Side-chain changes in a minibinder modelled against the thioesterase FadM

The starting design was an 86-residue minibinder that lay with its second and third helices against FadM, a bacterial long-chain acyl-CoA thioesterase. All structures and binding effects described here were computed, and none was measured.

FadM sequence: MHEVRLQIRWRDMDAYGHVNNAVYLTYLEEARDAWVQRVLGPVSEDTWHFVLARVAIDYRRELKQEDREVLVRCRLDSIGRSSIRTREEIRTLDGTLSAEAASVIVPRDPDTGRSRPLTEAERAALERELLEG

Starting binder sequence: SKLKEMVLRLAKAILEIIEKHGLEEEFKDVVIDLKYIIIEAEETDSMIYFQLAKDELVDHMEYVAENAENEEVKKRMREMYEKNKQ

The two are predicted to dock like this:
Amino acid sequence: MHEVRLQIRWRDMDAYGHVNNAVYLTYLEEARDAWVQRVLGPVSEDTWHFVLARVAIDYRRELKQEDREVLVRCRLDSIGRSSIRTREEIRTLDGTLSAEAASVIVPRDPDTGRSRPLTEAERAALERELLEG
Amino acid sequence: SKLKEMVLRLAKAILEIIEKHGLEEEFKDVVIDLKYIIIEAEETDSMIYFQLAKDELVDHMEYVAENAENEEVKKRMREMYEKNKQ
Repeated sequence: MHEVRLQIRWRDMDAYGHVNNAVYLTYLEEARDAWVQRVLGPVSEDTWHFVLARVAIDYRRELKQEDREVLVRCRLDSIGRSSIRTREEIRTLDGTLSAEAASVIVPRDPDTGRSRPLTEAERAALERELLEG
Repeated sequence: SKLKEMVLRLAKAILEIIEKHGLEEEFKDVVIDLKYIIIEAEETDSMIYFQLAKDELVDHMEYVAENAENEEVKKRMREMYEKNKQ
């Protein structure tokens, strides 16, 4: 599991003073990218070797600028042959759940653009992560 | 969509063959992909998702055909692979 702490910016607000729903996806992306780098190693141009195929998000509580920051968690949920699934949460600092999500991340062959199976190295790193939670 | 219907049909067919022959543990990583695709296909219309899923299923057919010991399974997977590769 990996957690990032992000500031809620004034520019994140909609006209009603709440974080725009689309901005939540940028918070999730920050946490997923950090999680991928931690589990699979630093990869400067390799982020397009994995494709985000699907995100499902449930909004549980609005965020306001007064909340100041969010904690965004990303954890590994399952490992398939050619896909991985993660679960994400966005919480205020007091632990209140603001949103939760499920993501599908697919390894892609950069030469063909097609999905591919996980390499043995990728699988081993992900299996270690799954055991540790 | 036509791609969505094909992906759903193929995922179910592969899973059925694996389950009929008791191969779930041997191919557990394939089964994980298949079960999620079946659920998620009901929840999305994304063409990108279904193109990626089709690529996965074609790989799974080939992988099972190459690695299963059961000759009926190998034959059925090979036939499905040939019909659906590219």

The two helices flanked the FadM loop running from Gly80 to Ser83. On the second helix, Asp29, Ile32 and Asp33 met this loop, while Tyr36, Glu40 and Glu43 reached the target's strands. On the third, Leu52, Asp55 and Glu56 lay near FadM Ser115, and Asp59, His60 and Tyr63 gathered around FadM Arg81. Each mutant was made from, and compared with, the best design so far, called the working design.

The first mutant had glutamine in place of Glu43 and aspartate in place of His60, and its predicted binding was greatly reduced. Glu43 had formed a salt bridge with FadM Arg54, and His60 had rested against FadM Arg81. The mutant could not be placed reliably on the target, and the two changes could not be weighed separately.

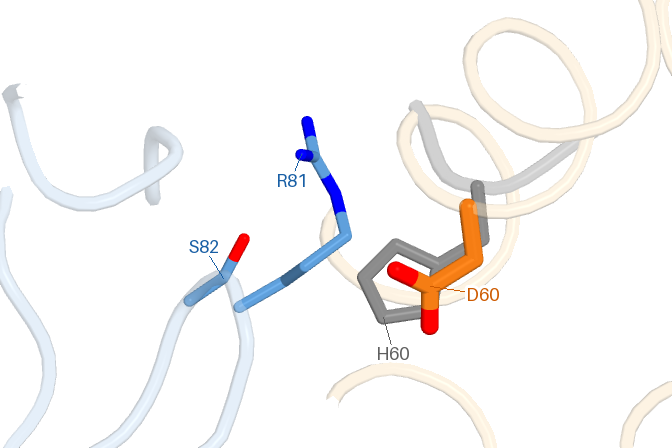
Aspartate in place of His60 near FadM Arg81 and Ser82, with the old side chain gray, the new one orange and target residues blue. Dashes in these pictures mark polar contacts in a single prediction; the description keeps to bonds found in a majority of the models.

Leucine in place of Asp55 was predicted to be severely damaging. The aspartate had lain against FadM Arg114 and hydrogen-bonded to the backbone of Ser115. Leucine's side chain cannot form such a bond, which may explain why no dependable complex emerged.

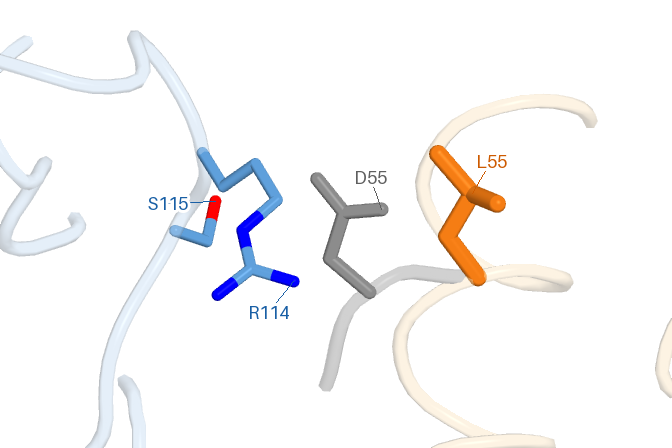
Leucine in place of Asp55, beside FadM Arg114 and Ser115.

Tyrosine in place of Asp29, with leucine in place of the terminal Gln86, was expected to reduce affinity sharply. Asp29 had shared a backbone hydrogen bond with FadM Arg81 and a salt bridge with Arg123, whereas Gln86 had only grazed the target. This made position 29 the likelier cause, although the mutant's placement was too uncertain to show it.

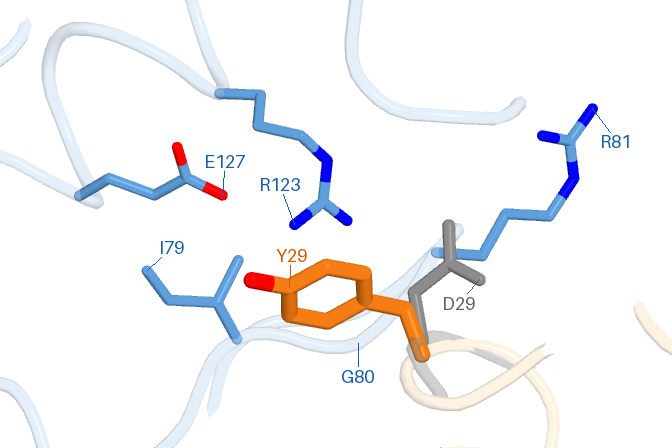
Tyrosine in place of Asp29, overlaid on the earlier design's pose near FadM Arg81 and Arg123.

With phenylalanine in place of Ile32, predicted binding was much reduced. Isoleucine had sat directly against FadM Gly80. No reliable arrangement was found, perhaps because an aromatic ring was too large for so close an approach to the target's backbone.

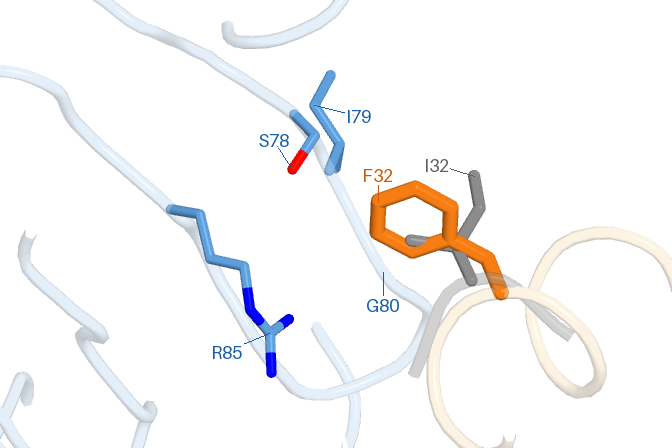
Phenylalanine in place of Ile32, near FadM Ile79 and Gly80.

Lysine in place of Asp29 and tryptophan in place of Tyr63 were together predicted to be highly damaging. Both original residues had touched FadM Arg81, and the mutant had no well-defined position. A positive charge near Arg81 and Arg123, or the larger ring, could have been responsible.

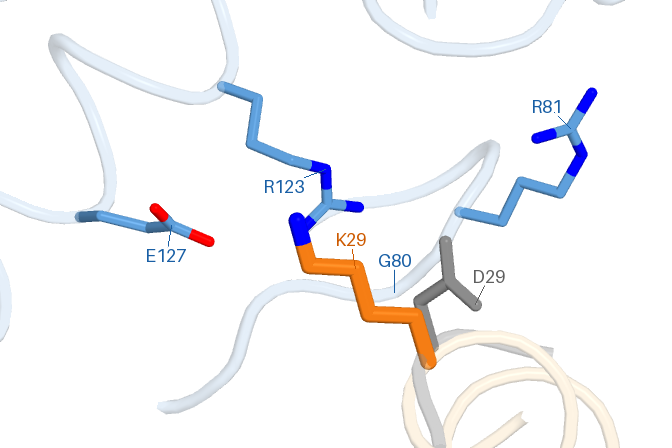
Lysine in place of Asp29, overlaid on the earlier design's pose near FadM Arg81 and Arg123.

Glutamate in place of Asp59 was expected to enhance affinity. It kept the salt bridge with FadM Arg81 and the contact with Pro117, and the extra methylene apparently let it lie along the arginine as well. The binder's Asp29 also gained a salt bridge with Arg81. This mutant became the working design.

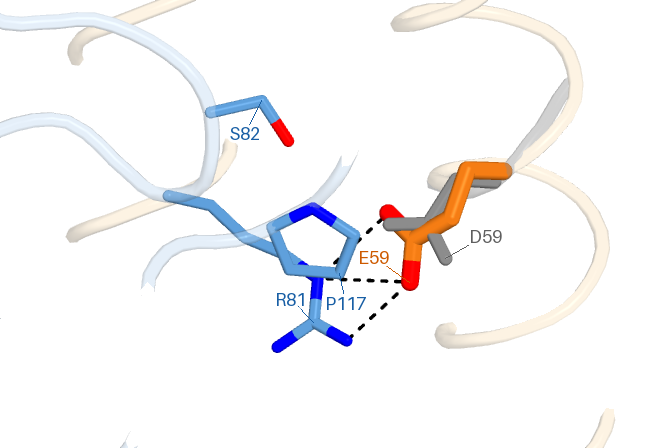
Glutamate in place of Asp59, with FadM Arg81 and Pro117.

Valine in place of Ile32, combined with isoleucine in place of Glu56, was predicted to be advantageous. Valine stayed against FadM Gly80 but no longer reached Ile79. Ile56 retained the contact with FadM Ser82 and the backbone hydrogen bond to Ser115, and now also nestled against the latter. The binder's Asp55 gained a salt bridge with Arg114, while Leu52 and Glu59 fitted less closely. Neither change could be credited alone, and both were carried forward.

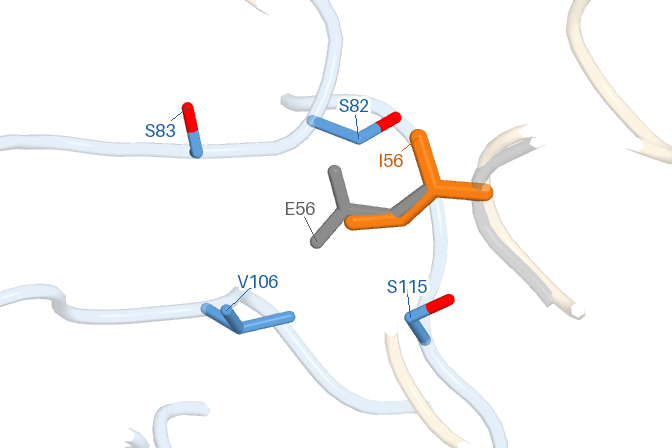
Isoleucine in place of Glu56, among FadM Ser82, Val106 and Ser115.

Predicted binding was reduced by serine in place of Glu59 together with histidine in place of Tyr63. Both new residues hydrogen-bonded to FadM Arg81, but position 59 lost its salt bridge and its contact with Pro117. Neutral hydrogen bonds seemed a poor substitute for the long acidic side chain.

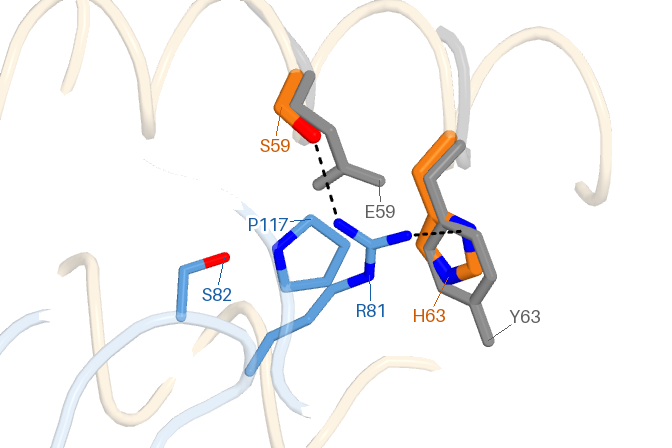
Serine in place of Glu59 and histidine in place of Tyr63, near FadM Arg81 and Pro117.

Proline in place of Asp29, again with histidine in place of Tyr63, was predicted to be tolerated, though without a gain that would displace the working design. Proline preserved the backbone hydrogen bond and close fit with FadM Arg81, suggesting that compactness mattered more here than charge. His63 again bonded to that arginine, and its acceptance pointed to Ser59 as the previous mutant's weakness.

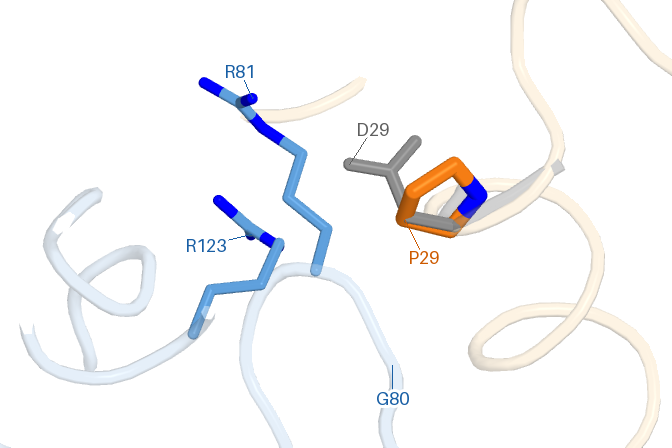
Proline in place of Asp29, beside FadM Gly80 and Arg81.

Aspartate in place of Glu40, with phenylalanine in place of Tyr49, was expected to reduce affinity. The shorter acid exchanged a salt bridge with FadM Arg85 for one with Arg54, while either ring at position 49 only brushed FadM Ala53. Leaving Arg85 without its acidic partner was a plausible cost, but the missing hydroxyl was not tested separately.

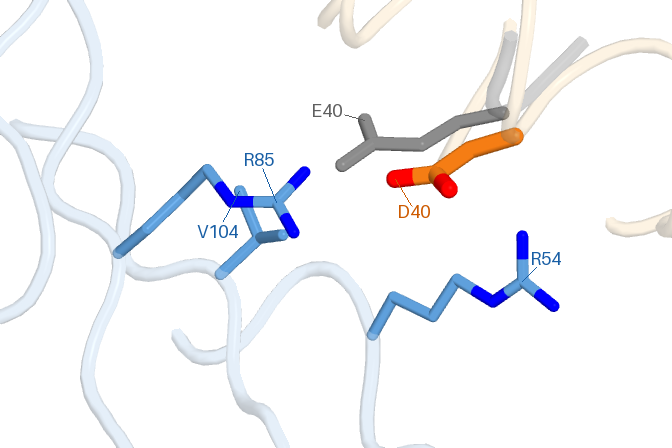
Aspartate in place of Glu40, with FadM Arg54 and Arg85.

Alanine in place of Tyr63 left predicted binding essentially unchanged, and was not adopted. Most of the contact with FadM Arg81 disappeared with the ring, so that contact apparently contributed little.

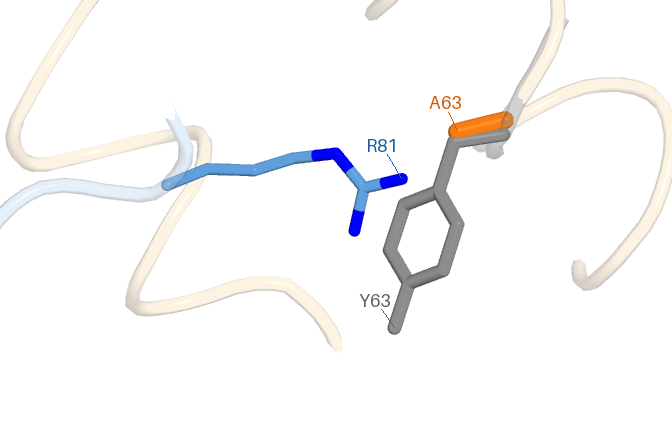
Alanine in place of Tyr63, near FadM Arg81.

The next mutant, with aspartate in place of Tyr36 and glutamine in place of Ile56, was predicted to be damaging. Asp36 formed a salt bridge with FadM Arg85 but lost the ring's contact with Ser78. Gln56 added a hydrogen bond to the backbone of FadM Ser82 but no longer fitted snugly against Ser115. The new polar bonds may not have repaid the loss of nonpolar surface.

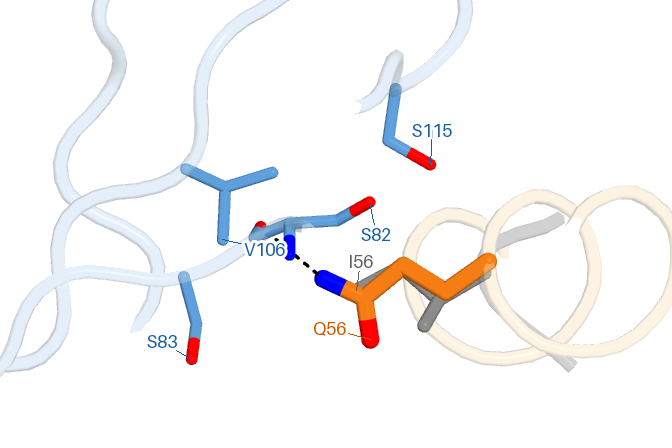
Glutamine in place of Ile56, among FadM Ser82, Val106 and Ser115.

Glutamine in place of Asp29 and tyrosine in place of Glu59 were expected to reduce affinity greatly. Both original acids had lain near FadM Arg81, and no trustworthy complex was obtained. Losing the salt bridge at position 59 while lengthening residue 29 was a likely explanation.

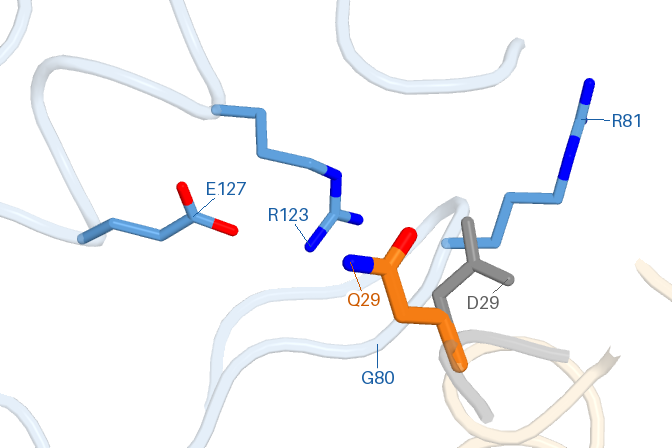
Glutamine in place of Asp29, near FadM Arg81 and Arg123.

With isoleucine in place of Tyr36 and glutamate in place of Ile39, predicted binding was improved. Ile36 gave up FadM Ser78 but lay against Arg85 and Val104, and position 39, previously without a lasting contact, formed a salt bridge with Arg85. On the binder, Glu40 took over the bridge to Arg54 from Glu43, and Asp33 engaged the target loop more fully. The pair seemed to suit both the nonpolar stem and the charged tip of Arg85, and both changes entered the working design.

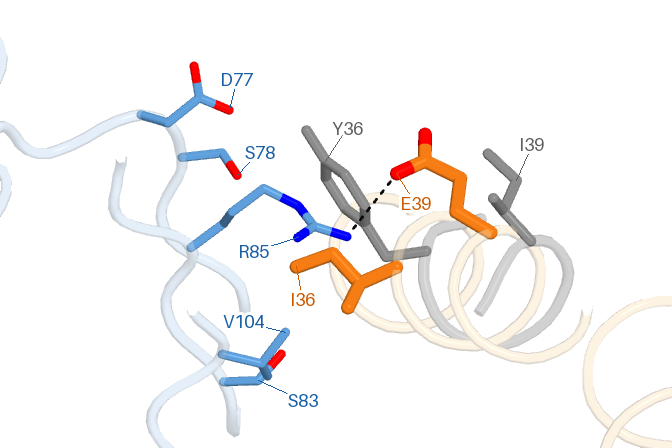
Isoleucine in place of Tyr36 and glutamate in place of Ile39, near FadM Arg85 and Val104.

Aspartate in place of both Tyr49 and Tyr63 was predicted to be very damaging. Tyr49 had by then settled against FadM Ala53 and Arg54, and the mutant could not be positioned with confidence. Since alanine had sufficed at position 63, losing the ring at 49 was the stronger suspect, although a charge at 63 might also have been harmful.

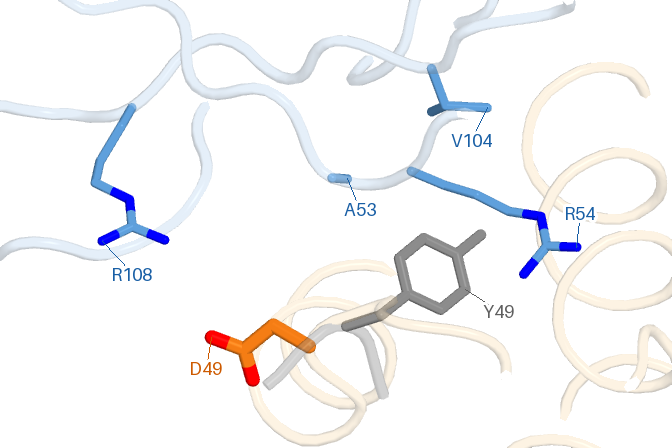
Aspartate in place of Tyr49, near FadM Ala53 and Arg54.

Glutamine in place of Glu43, with threonine in place of Ile56, was predicted to be tolerated but was not retained. Position 43 now only skimmed FadM Arg54, so its charge probably mattered little. Threonine, branched like isoleucine, traded close contact with FadM Ser82 and Val106 for hydrogen bonding to Ser115.

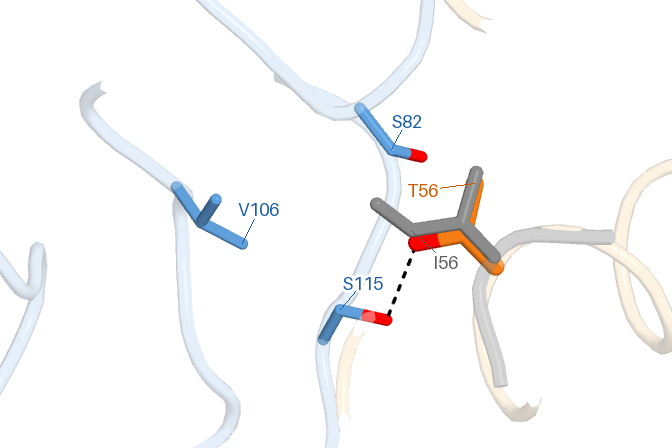
Threonine in place of Ile56, with FadM Ser82, Val106 and Ser115.

Predicted binding was about the same with leucine in place of Glu40, and the working design stood. The salt bridges from this position to FadM Arg54 and Arg85 were lost, but leucine leaned on Arg54 and the binder's Glu43 resumed its bridge there. With Glu39 now available to Arg85, the neighbouring acids apparently compensated.

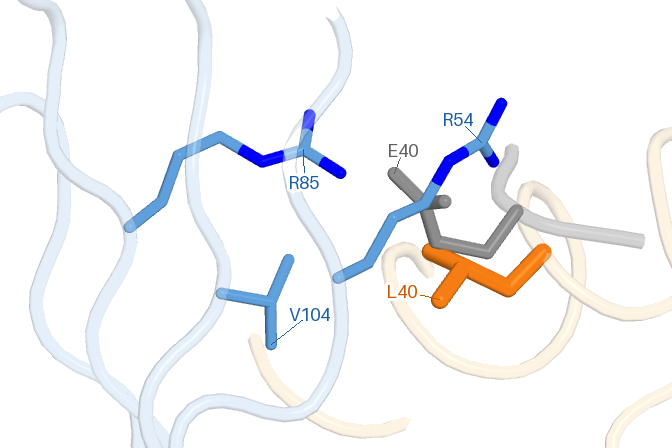
Leucine in place of Glu40, among FadM Arg54, Arg85 and Val104.

Aspartate in place of both Leu52 and Gln86 was expected to reduce affinity substantially. Leu52 had lightly touched FadM Val51, Ala53 and Ser115. Asp52 instead formed a salt bridge with Arg108, and the binder's Tyr49 lost its contact with Arg54, while position 86 stayed clear of the target. The contacts did not fully explain so large an effect, though a charge beside nonpolar residues may have been costly.

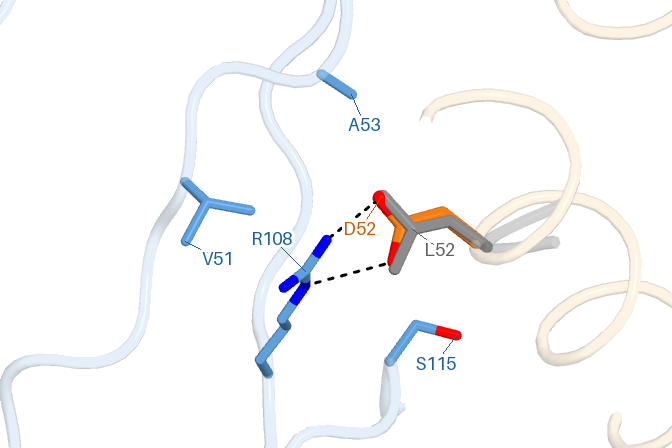
Aspartate in place of Leu52, near FadM Val51, Ala53 and Arg108.

The best design overall therefore carried Val32, Ile36, Glu39, Ile56 and Glu59. Its predicted binding was greatly improved over the start, and its interface was modelled with confidence.

Final binder sequence: SKLKEMVLRLAKAILEIIEKHGLEEEFKDVVVDLKIIIEEAEETDSMIYFQLAKDILVEHMEYVAENAENEEVKKRMREMYEKNKQ

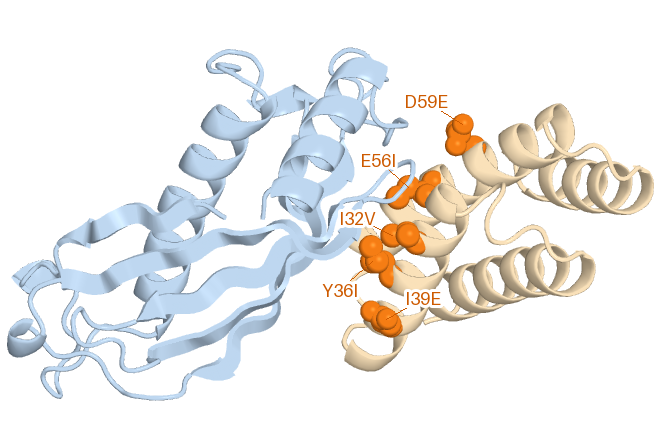
The final complex, with FadM pale blue, the binder pale orange and side chains that differ from the start as orange spheres.

Taken together, the predictions favored a binder that enclosed the FadM Gly80 to Ser83 loop with compact residues at 29 and 32 and with hydrogen bonds from Asp33, a residue that was never varied. They favored acids that reached the target's arginines: Glu59 for Arg81, Asp55 beside Arg114, and glutamates among 39, 40 and 43 for Arg85 and Arg54. Branched, uncharged side chains suited binder positions 36 and 56, near the target's Val104 and Val106, while position 63 needed no ring. Bulk at 29 or 32 and loss of the acid at 55 or 59 were disfavored. So were mutants with aspartate at 36, 49, 52 or 60, although each carried a second change. Even on this arginine-rich surface, an added salt bridge did not ensure better predicted binding when it displaced a nonpolar contact.